# A helical minibinder against glutamyl-tRNA amidotransferase

A leucine stands out on the target helix that runs through this site, a nonpolar side chain among glutamine, asparagine and glutamate neighbours. It belongs to a protein from Bacilli annotated as glutamyl-tRNA amidotransferase, possibly one domain of it, and the binder is a 65-residue miniprotein that meets it with two helices. All structures and outcomes here are computed, with each verdict coming from a model's score for the predicted interface and none from an experiment.

Target sequence: MSQLKDRLMADIKTAMKEKDQMKKGVINLLRAGLQNEELELKRELTEEEEIKIVQRELKQTKQSLEEAQKANREDIVEAEKAKVVIVESYLPKQMNVDEVKELIGTLGIAKDTPMGQAIGTVMKEVAGRAEGKTVSQAVKEYLQN

Starting binder sequence: SEEEEEDEEFLRFIAAQQLAFARRFLRKARREGASDEEIRELARDLRKMFPREMRLAIDVIRRSQ

Backbone model:
Amino acid sequence: MSQLKDRLMADIKTAMKEKDQMKKGVINLLRAGLQNEELELKRELTEEEEIKIVQRELKQTKQSLEEAQKANREDIVEAEKAKVVIVESYLPKQMNVDEVKELIGTLGIAKDTPMGQAIGTVMKEVAGRAEGKTVSQAVKEYLQN
Amino acid sequence: SEEEEEDEEFLRFIAAQQLAFARRFLRKARREGASDEEIRELARDLRKMFPREMRLAIDVIRRSQ
């Protein structure tokens, strides 16, 4: 059972107890997105795949926010901003180069590790929380230091 | 008790959402030309892929009878 799906289920219960209709709706939209993809693939999603689905929903919500801003619809803007905050809470923060370098240090990767091997190890550890370009740059910088 | 009523409301919400999801998915497939056999297969997939959610839905239906 994925930890994200467990969190979403628990958070719906909390949102209902707190009478937070927006949070309930956003979380259920995320659940539906995950379920739809799992059914298309006929298997459970990996953690990285789950993160990509949530990022897709975040992108769509940010596009709606931008459209509302262009239309000067302040009521919609405030609603979409709140939805962005909720969706972002289900993503790990995307790591920048410095954060990936810090992770590399905690993994104990030897400075003489071949770059390709180090990139592979780090990509596995970030689990989709950093782009390949970011990981490659971080590994390069870490091994050169 | 209040906790039991909150749990029951939660289970009903999850059951309703799961049934709505299943219905939308099967109707979409039918509109796109799925055969009766393909629809039965998709329905089986829904039950196999989401056993926790389907258990919750079944529990709610049993309580409402």

The leucine is target Leu39. Further along the site, target Met9, Ile12 and Met16 form a nonpolar patch, and polar Asn28, Arg31, Gln35 and Asn36 lie between. Mutations always refer to the binder, and each mutant is built on and compared with the current lead, initially the starting design.

## The nonpolar surfaces at Met16 and Leu39

With F13I+L46V, predicted binding is much weaker. Binder Phe13, in the first helix, lies against target Ile12, Met16, Lys24 and Asn28, while Leu46, in the second, touches target Leu39. The mutant yields no reliable model of the complex. Both replacements are smaller and β-branched, so they may fall short of these surfaces and suit a helix less well.

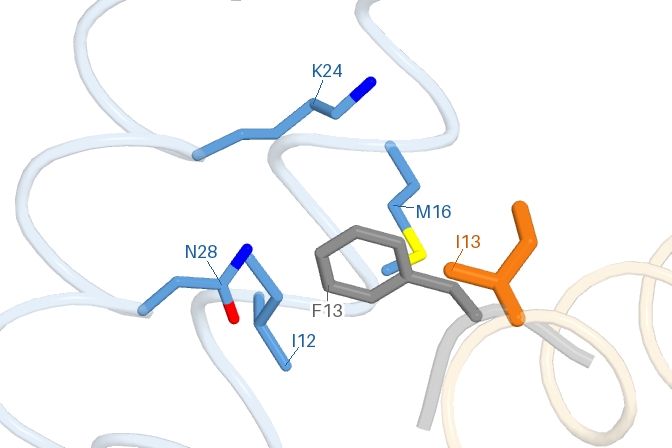
F13I beside target Ile12, Met16, Lys24 and Asn28, with the old side chain gray, the new one orange and the target's residues blue. Here and below, any dashes link polar atoms that lie close in one sampled model; the text goes by what most predictions agree on, which may be fewer bonds.

F25H+D59S ranks higher and becomes the current lead. Binder Phe25 only packs against target Leu39, whereas histidine keeps that contact and adds a hydrogen bond to target Asn36. Binder Leu42 also comes to rest on Leu39. A polar ring plausibly suits this border between nonpolar and polar surface. Position 59 has no lasting target contact before or after, but a contribution from serine cannot be excluded.

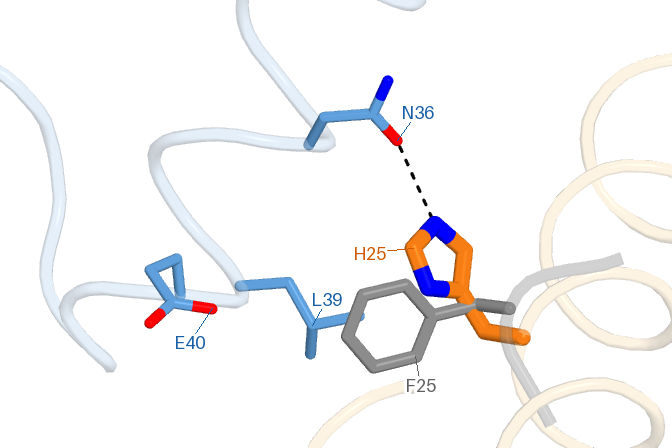
F25H with target Asn36, Leu39 and Glu40.

I39L+E53Q comes out far behind in the prediction, with no dependable binding pose. In the current lead, binder Ile39 makes no consistent target contact, and Glu53 merely grazes target Met9, Arg31 and Gln35. Such sparse contacts do not explain the loss.

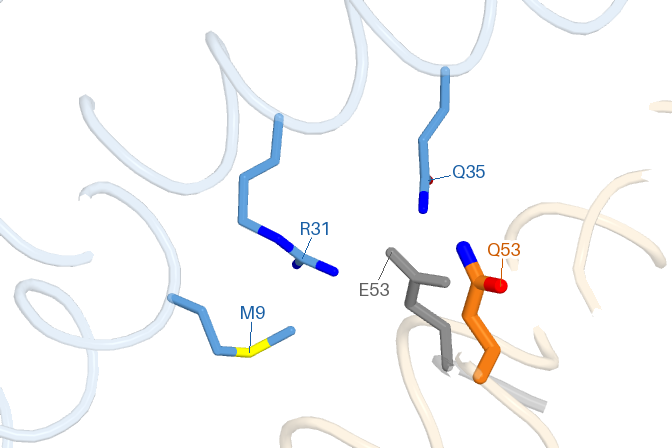
E53Q overlaid on the earlier design's pose, near target Met9, Arg31 and Gln35.

F10A+F50Y is far inferior by the score. Binder Phe10 covers target Met9, Ile12, Lys13 and Met16, of which alanine reaches only Lys13. At position 50, tyrosine keeps the phenylalanine's contacts with target Gln35 and Glu38 but loses Leu39. Binder Phe21 also leaves that leucine, although Met49 gains it. Reduced burial at both nonpolar surfaces is a likely cause.

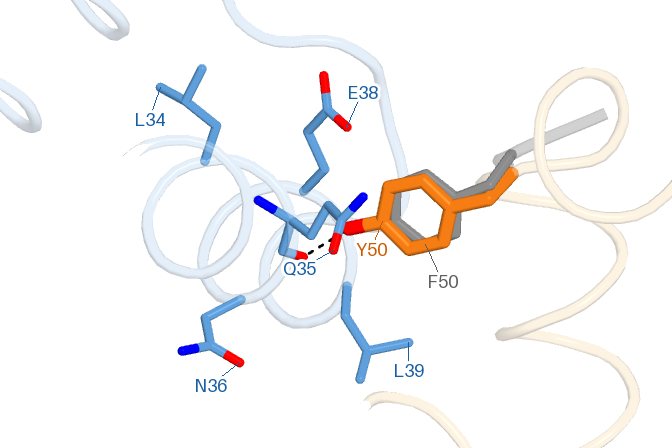
F50Y among target Leu34, Gln35, Asn36, Glu38 and Leu39.

## The helical face from Asn28 to Leu39

D7N+Q17R is predicted to be very harmful, and the model cannot place the binder with confidence. Binder Asp7 forms a salt bridge with target Lys13, which neutral asparagine cannot reproduce. Gln17 packs against and hydrogen-bonds to target Asn28. Arginine there would be longer and would bring positive charge near target Arg31, so either change could be responsible.

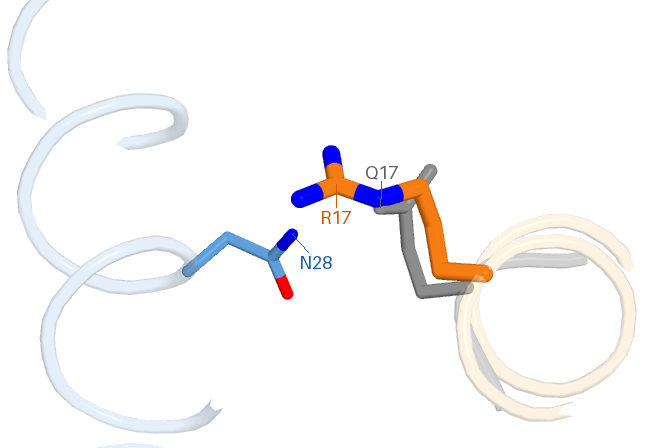
Q17R overlaid on the earlier design's pose, beside target Asn28.

F21M+M49A ranks much lower, also without a trustworthy pose. Binder Phe21 rests on target Gln35, Asn36 and Leu39, and Met49 on target Glu38, Lys42 and Arg43. Exchanging a flat ring for a flexible chain while trimming a methionine to a methyl group probably removes too much packing from this end of the site.

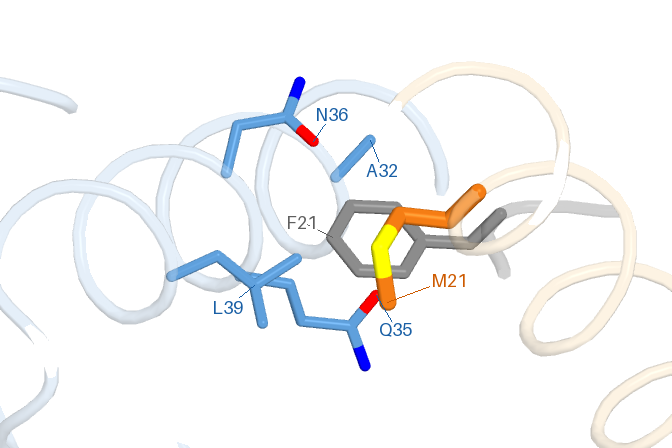
F21M with target Ala32, Gln35, Asn36 and Leu39.

For F21Y+K28R, predicted binding is weaker. Binder Tyr21 still packs on target Gln35 and forms hydrogen bonds to Asn36 and to the backbone of both residues, but it gives up the phenylalanine's packing on Asn36 and Leu39. Binder Phe13 also loses target Asn28, while position 28 of the binder stays clear of the target. The new hydrogen bonds apparently fail to repay the lost packing.

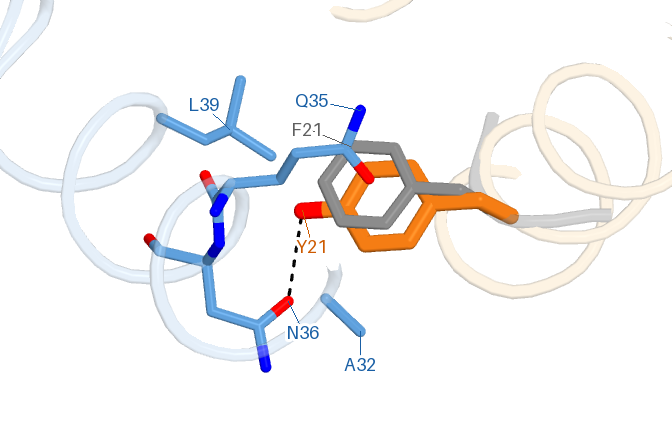
F21Y with target Ala32, Gln35, Asn36 and Leu39.

The mutant E6Y+F50T falls far behind in the prediction, and its placement is uncertain. Binder Glu6 lies against target Lys17, and Phe50 spans target Gln35, Glu38 and Leu39. Tyrosine removes a negative charge beside the lysine, and threonine is probably too small to cover what the ring covers.

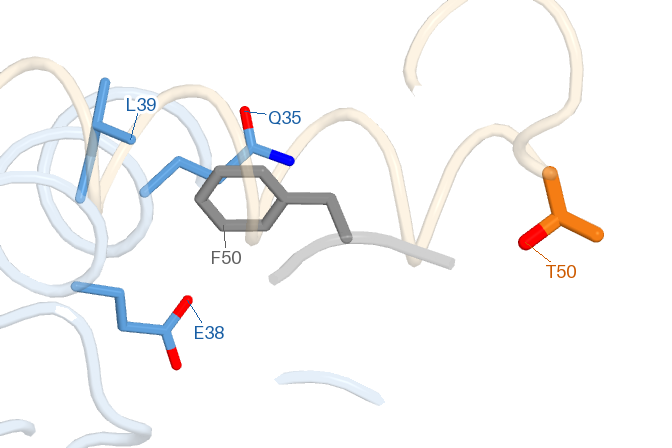
F50T overlaid on the earlier design's pose, by target Gln35, Glu38 and Leu39.

Predicted binding is much weaker with E6M+F21Q, for which no credible complex emerges. Methionine likewise neutralizes binder position 6 next to target Lys17. Glutamine at position 21 could hydrogen-bond to the target's amides, but it seems a poor substitute for a nonpolar ring against target Leu39.

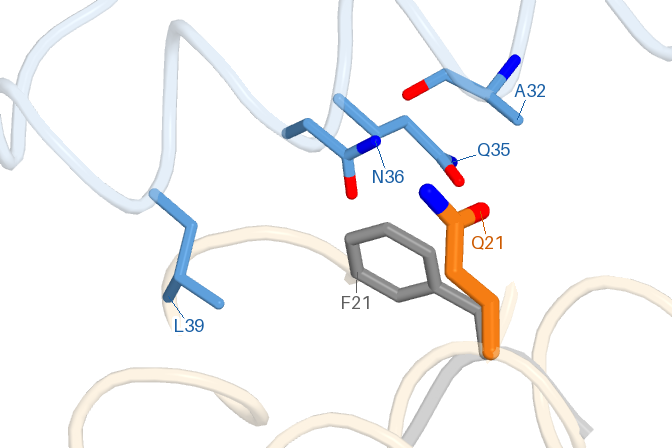
F21Q overlaid on the earlier design's pose, by target Ala32, Gln35, Asn36 and Leu39.

D7S+F21R is likewise predicted to be very harmful and gives no settled pose. Serine lacks the charge that pairs binder Asp7 with target Lys13, and arginine puts a cation where Phe21 packs, not far from target Arg31. Methionine, tyrosine, glutamine and arginine at position 21 all appear in lower-ranked mutants, which suggests a preference for phenylalanine, although each carries a second mutation.

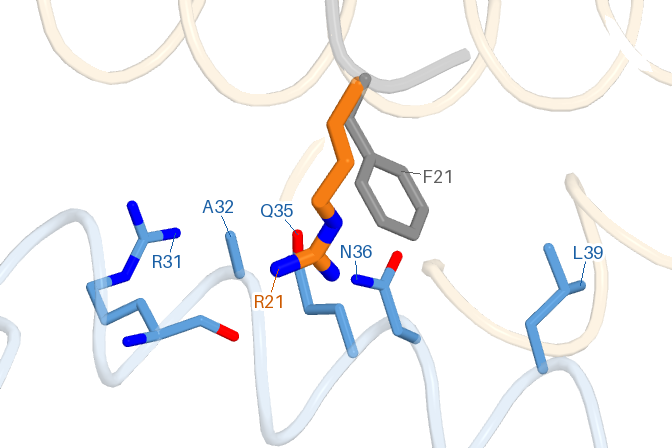
F21R overlaid on the earlier design's pose, by target Arg31, Ala32, Gln35, Asn36 and Leu39.

## The surroundings of Lys13 and Lys42

By the score, F10Q+F13D is greatly inferior, and the complex is not reliably modelled. The two binder phenylalanines together cover target Met9, Ile12 and Met16 and touch Lys13 and Lys24. Those lysines might seem to invite polar partners, but burying an amide and a carboxylate against the nonpolar patch is likely to cost more than they offer.

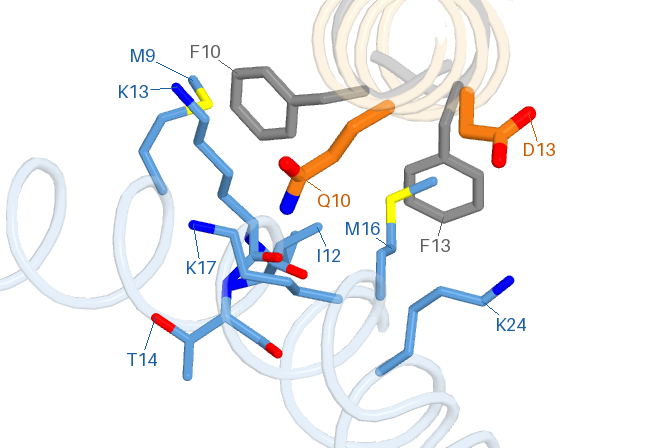
F10Q+F13D overlaid on the earlier design's pose, near target Met9, Ile12, Lys13, Met16 and Lys24.

D7G+D45M ranks far lower, with no well-defined pose. It removes two salt bridges at opposite ends of the interface, from binder Asp7 to target Lys13 and from binder Asp45 to target Lys42. Glycine may also loosen the first helix, so lost charge is not the only possible cause.

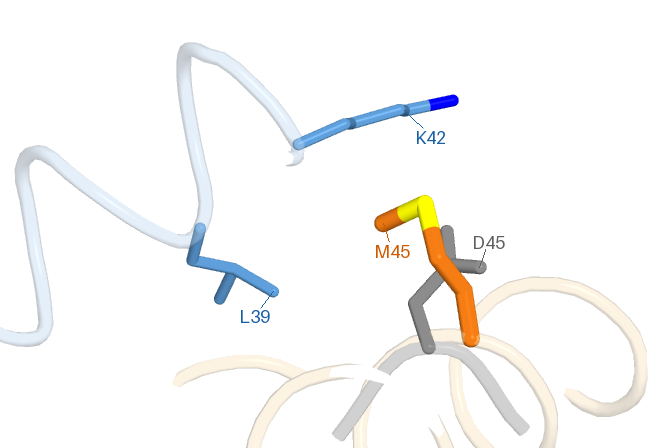
D45M overlaid on the earlier design's pose, beside target Leu39 and Lys42.

## The polar centre at Arg31

E6D+E53Q comes out ahead in the prediction and becomes the current lead. Binder Asp6 keeps the negative charge but only brushes target Lys17. Gln53, unlike the loosely engaged glutamate, hydrogen-bonds to target Arg31 and packs on Gln35, and binder Gln18 gains its own hydrogen bond to Arg31. Binder Met49 shifts from target Lys42 and Arg43 to Gln35 and Leu39, while Phe50 releases Gln35.

The richer polar network is a plausible source of the gain, though neither mutation is tested alone. Since E53Q also occurs in I39L+E53Q, suspicion for that earlier loss falls on I39L, perhaps through the binder's own packing.

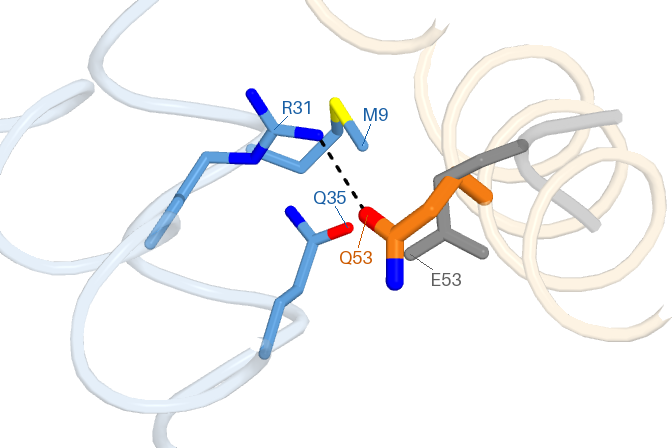
E53Q with target Met9, Arg31 and Gln35.

With Q17D+R52K, predicted binding is much weaker. Binder Asp17 keeps a hydrogen bond to target Asn28, though not the packing, and forms a salt bridge with Arg31. However, Gln18 and Gln53 lose their hydrogen bonds to that arginine, as if the aspartate had drawn it away. Binder Arg52, now paired with target Glu44, becomes a lysine with no stable contact. Binder Ile14 also leaves target Ile12, and added packing of Asp45 on target Lys42 evidently does not compensate.

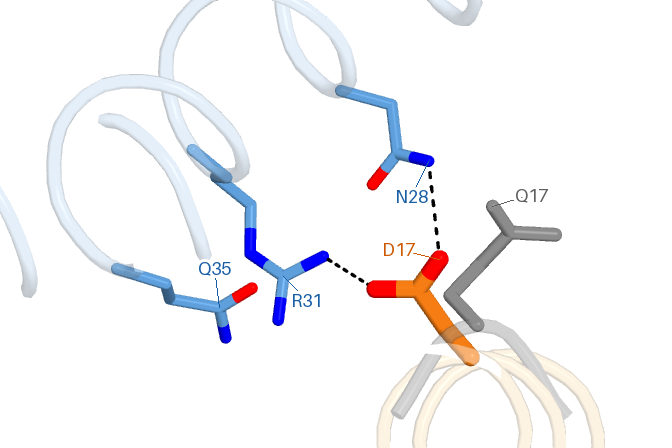
Q17D with target Asn28, Arg31 and Gln35.

Q17Y+E41Y is predicted to do great harm, leaving the binder without a convincing pose. A bulky ring replaces the amide that binder Gln17 offers target Asn28, and the second tyrosine removes the salt bridge from binder Glu41 to target Lys42. With arginine, aspartate and tyrosine all in losing mutants, position 17 may need a neutral amide of glutamine's reach.

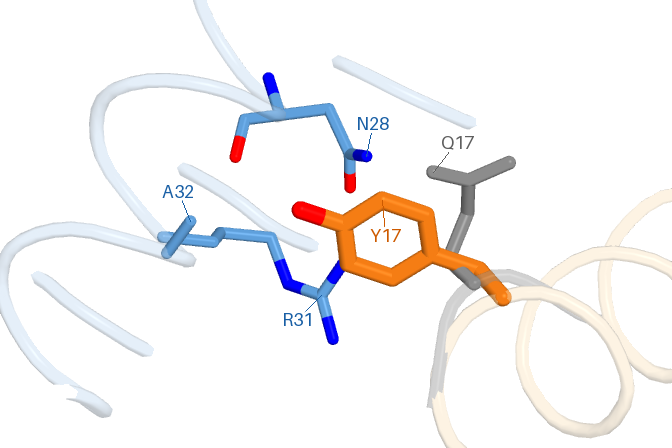
Q17Y overlaid on the earlier design's pose, near target Asn28, Arg31 and Ala32.

## The patch at Met9 and Met16

E9D+A57I ends up well behind in the prediction, by a large margin. Binder Glu9 packs on target Met16, which the shorter aspartate scarcely reaches. Ala57 touches target Met9, yet the larger isoleucine makes no lasting contact. Binder Ile14 loses target Ile12, and Gln18 loses its hydrogen bonds to target Arg31 and Gln35, suggesting that the helices sit differently, perhaps because position 57 has little spare room.

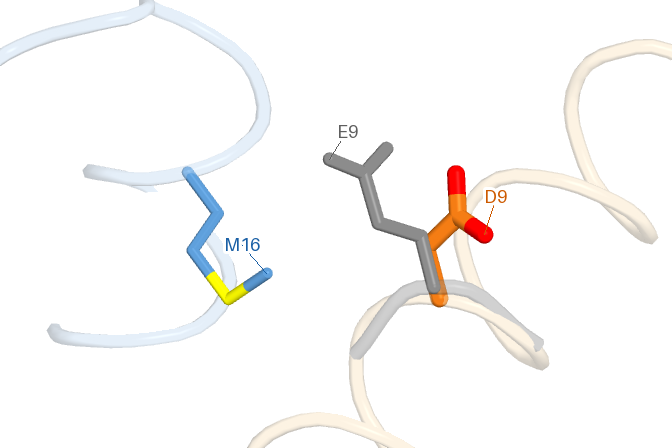
E9D beside target Met16.

F13W+R63Q is predicted to be harmless, ranking about level, and the current lead stays. Binder Trp13 keeps the phenylalanine's contacts with target Ile12, Met16, Lys24 and Asn28. Gln63 loses the arginine's salt bridge to target Asp6, while binder Leu56 gains target Met1. Position 13 seems to accept a larger ring and the salt bridge seems dispensable, although opposing effects could cancel.

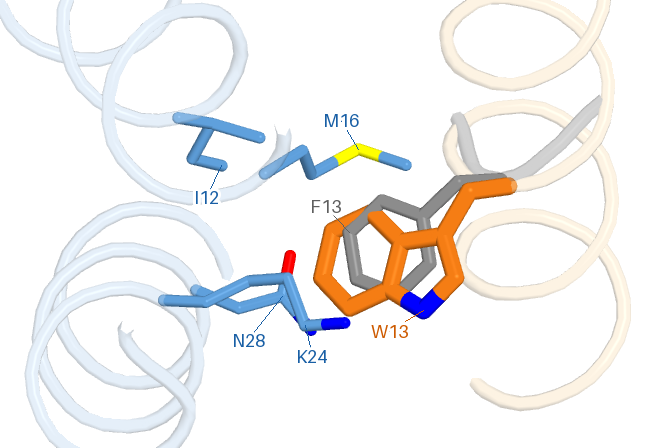
F13W with target Ile12, Met16, Lys24 and Asn28.

## The interface as a whole

The best design carries E6D+F25H+E53Q+D59S. It ranks far above the starting design, and its interface is predicted with confidence.

Final binder sequence: SEEEEDDEEFLRFIAAQQLAFARRHLRKARREGASDEEIRELARDLRKMFPRQMRLAISVIRRSQ

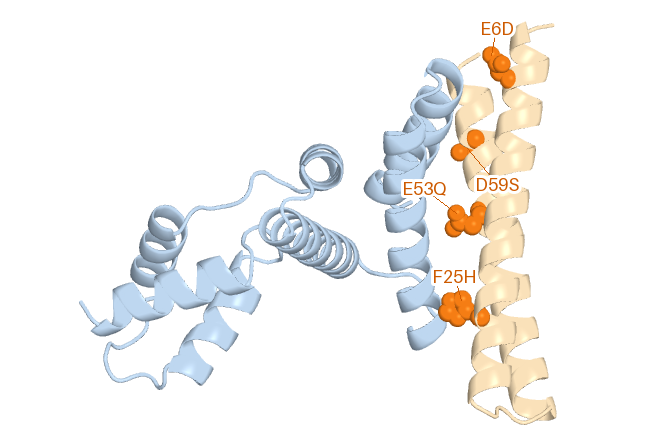
The final complex, with the target pale blue, the binder pale orange and side chains that differ from the start shown as orange spheres.

Because mutations come in pairs, preferences at single positions remain inferences. The predictions favor aromatic cover over target Met9, Ile12 and Met16, with phenylalanine at binder position 10 and phenylalanine or tryptophan at 13, supported by Glu9, Ile14 and a small Ala57. Around target Leu39 they favor binder Phe21, Leu46, Met49 and Phe50, with His25 at the border where it can hydrogen-bond to target Asn36.

In the centre, the predictions favor neutral glutamines at binder positions 17, 18 and 53, facing target Asn28, Arg31 and Gln35. At the flanks they favor acids at 7, 41 and 45 opposite target Lys13 and Lys42, and arginine at 52 opposite target Glu44. The changes to avoid, by these predictions, are shrinking the aromatic residues or making those at 10, 13, 21 and 50 polar, removing the flanking acids, and buying a new hydrogen bond or salt bridge at the expense of existing packing or the network around target Arg31.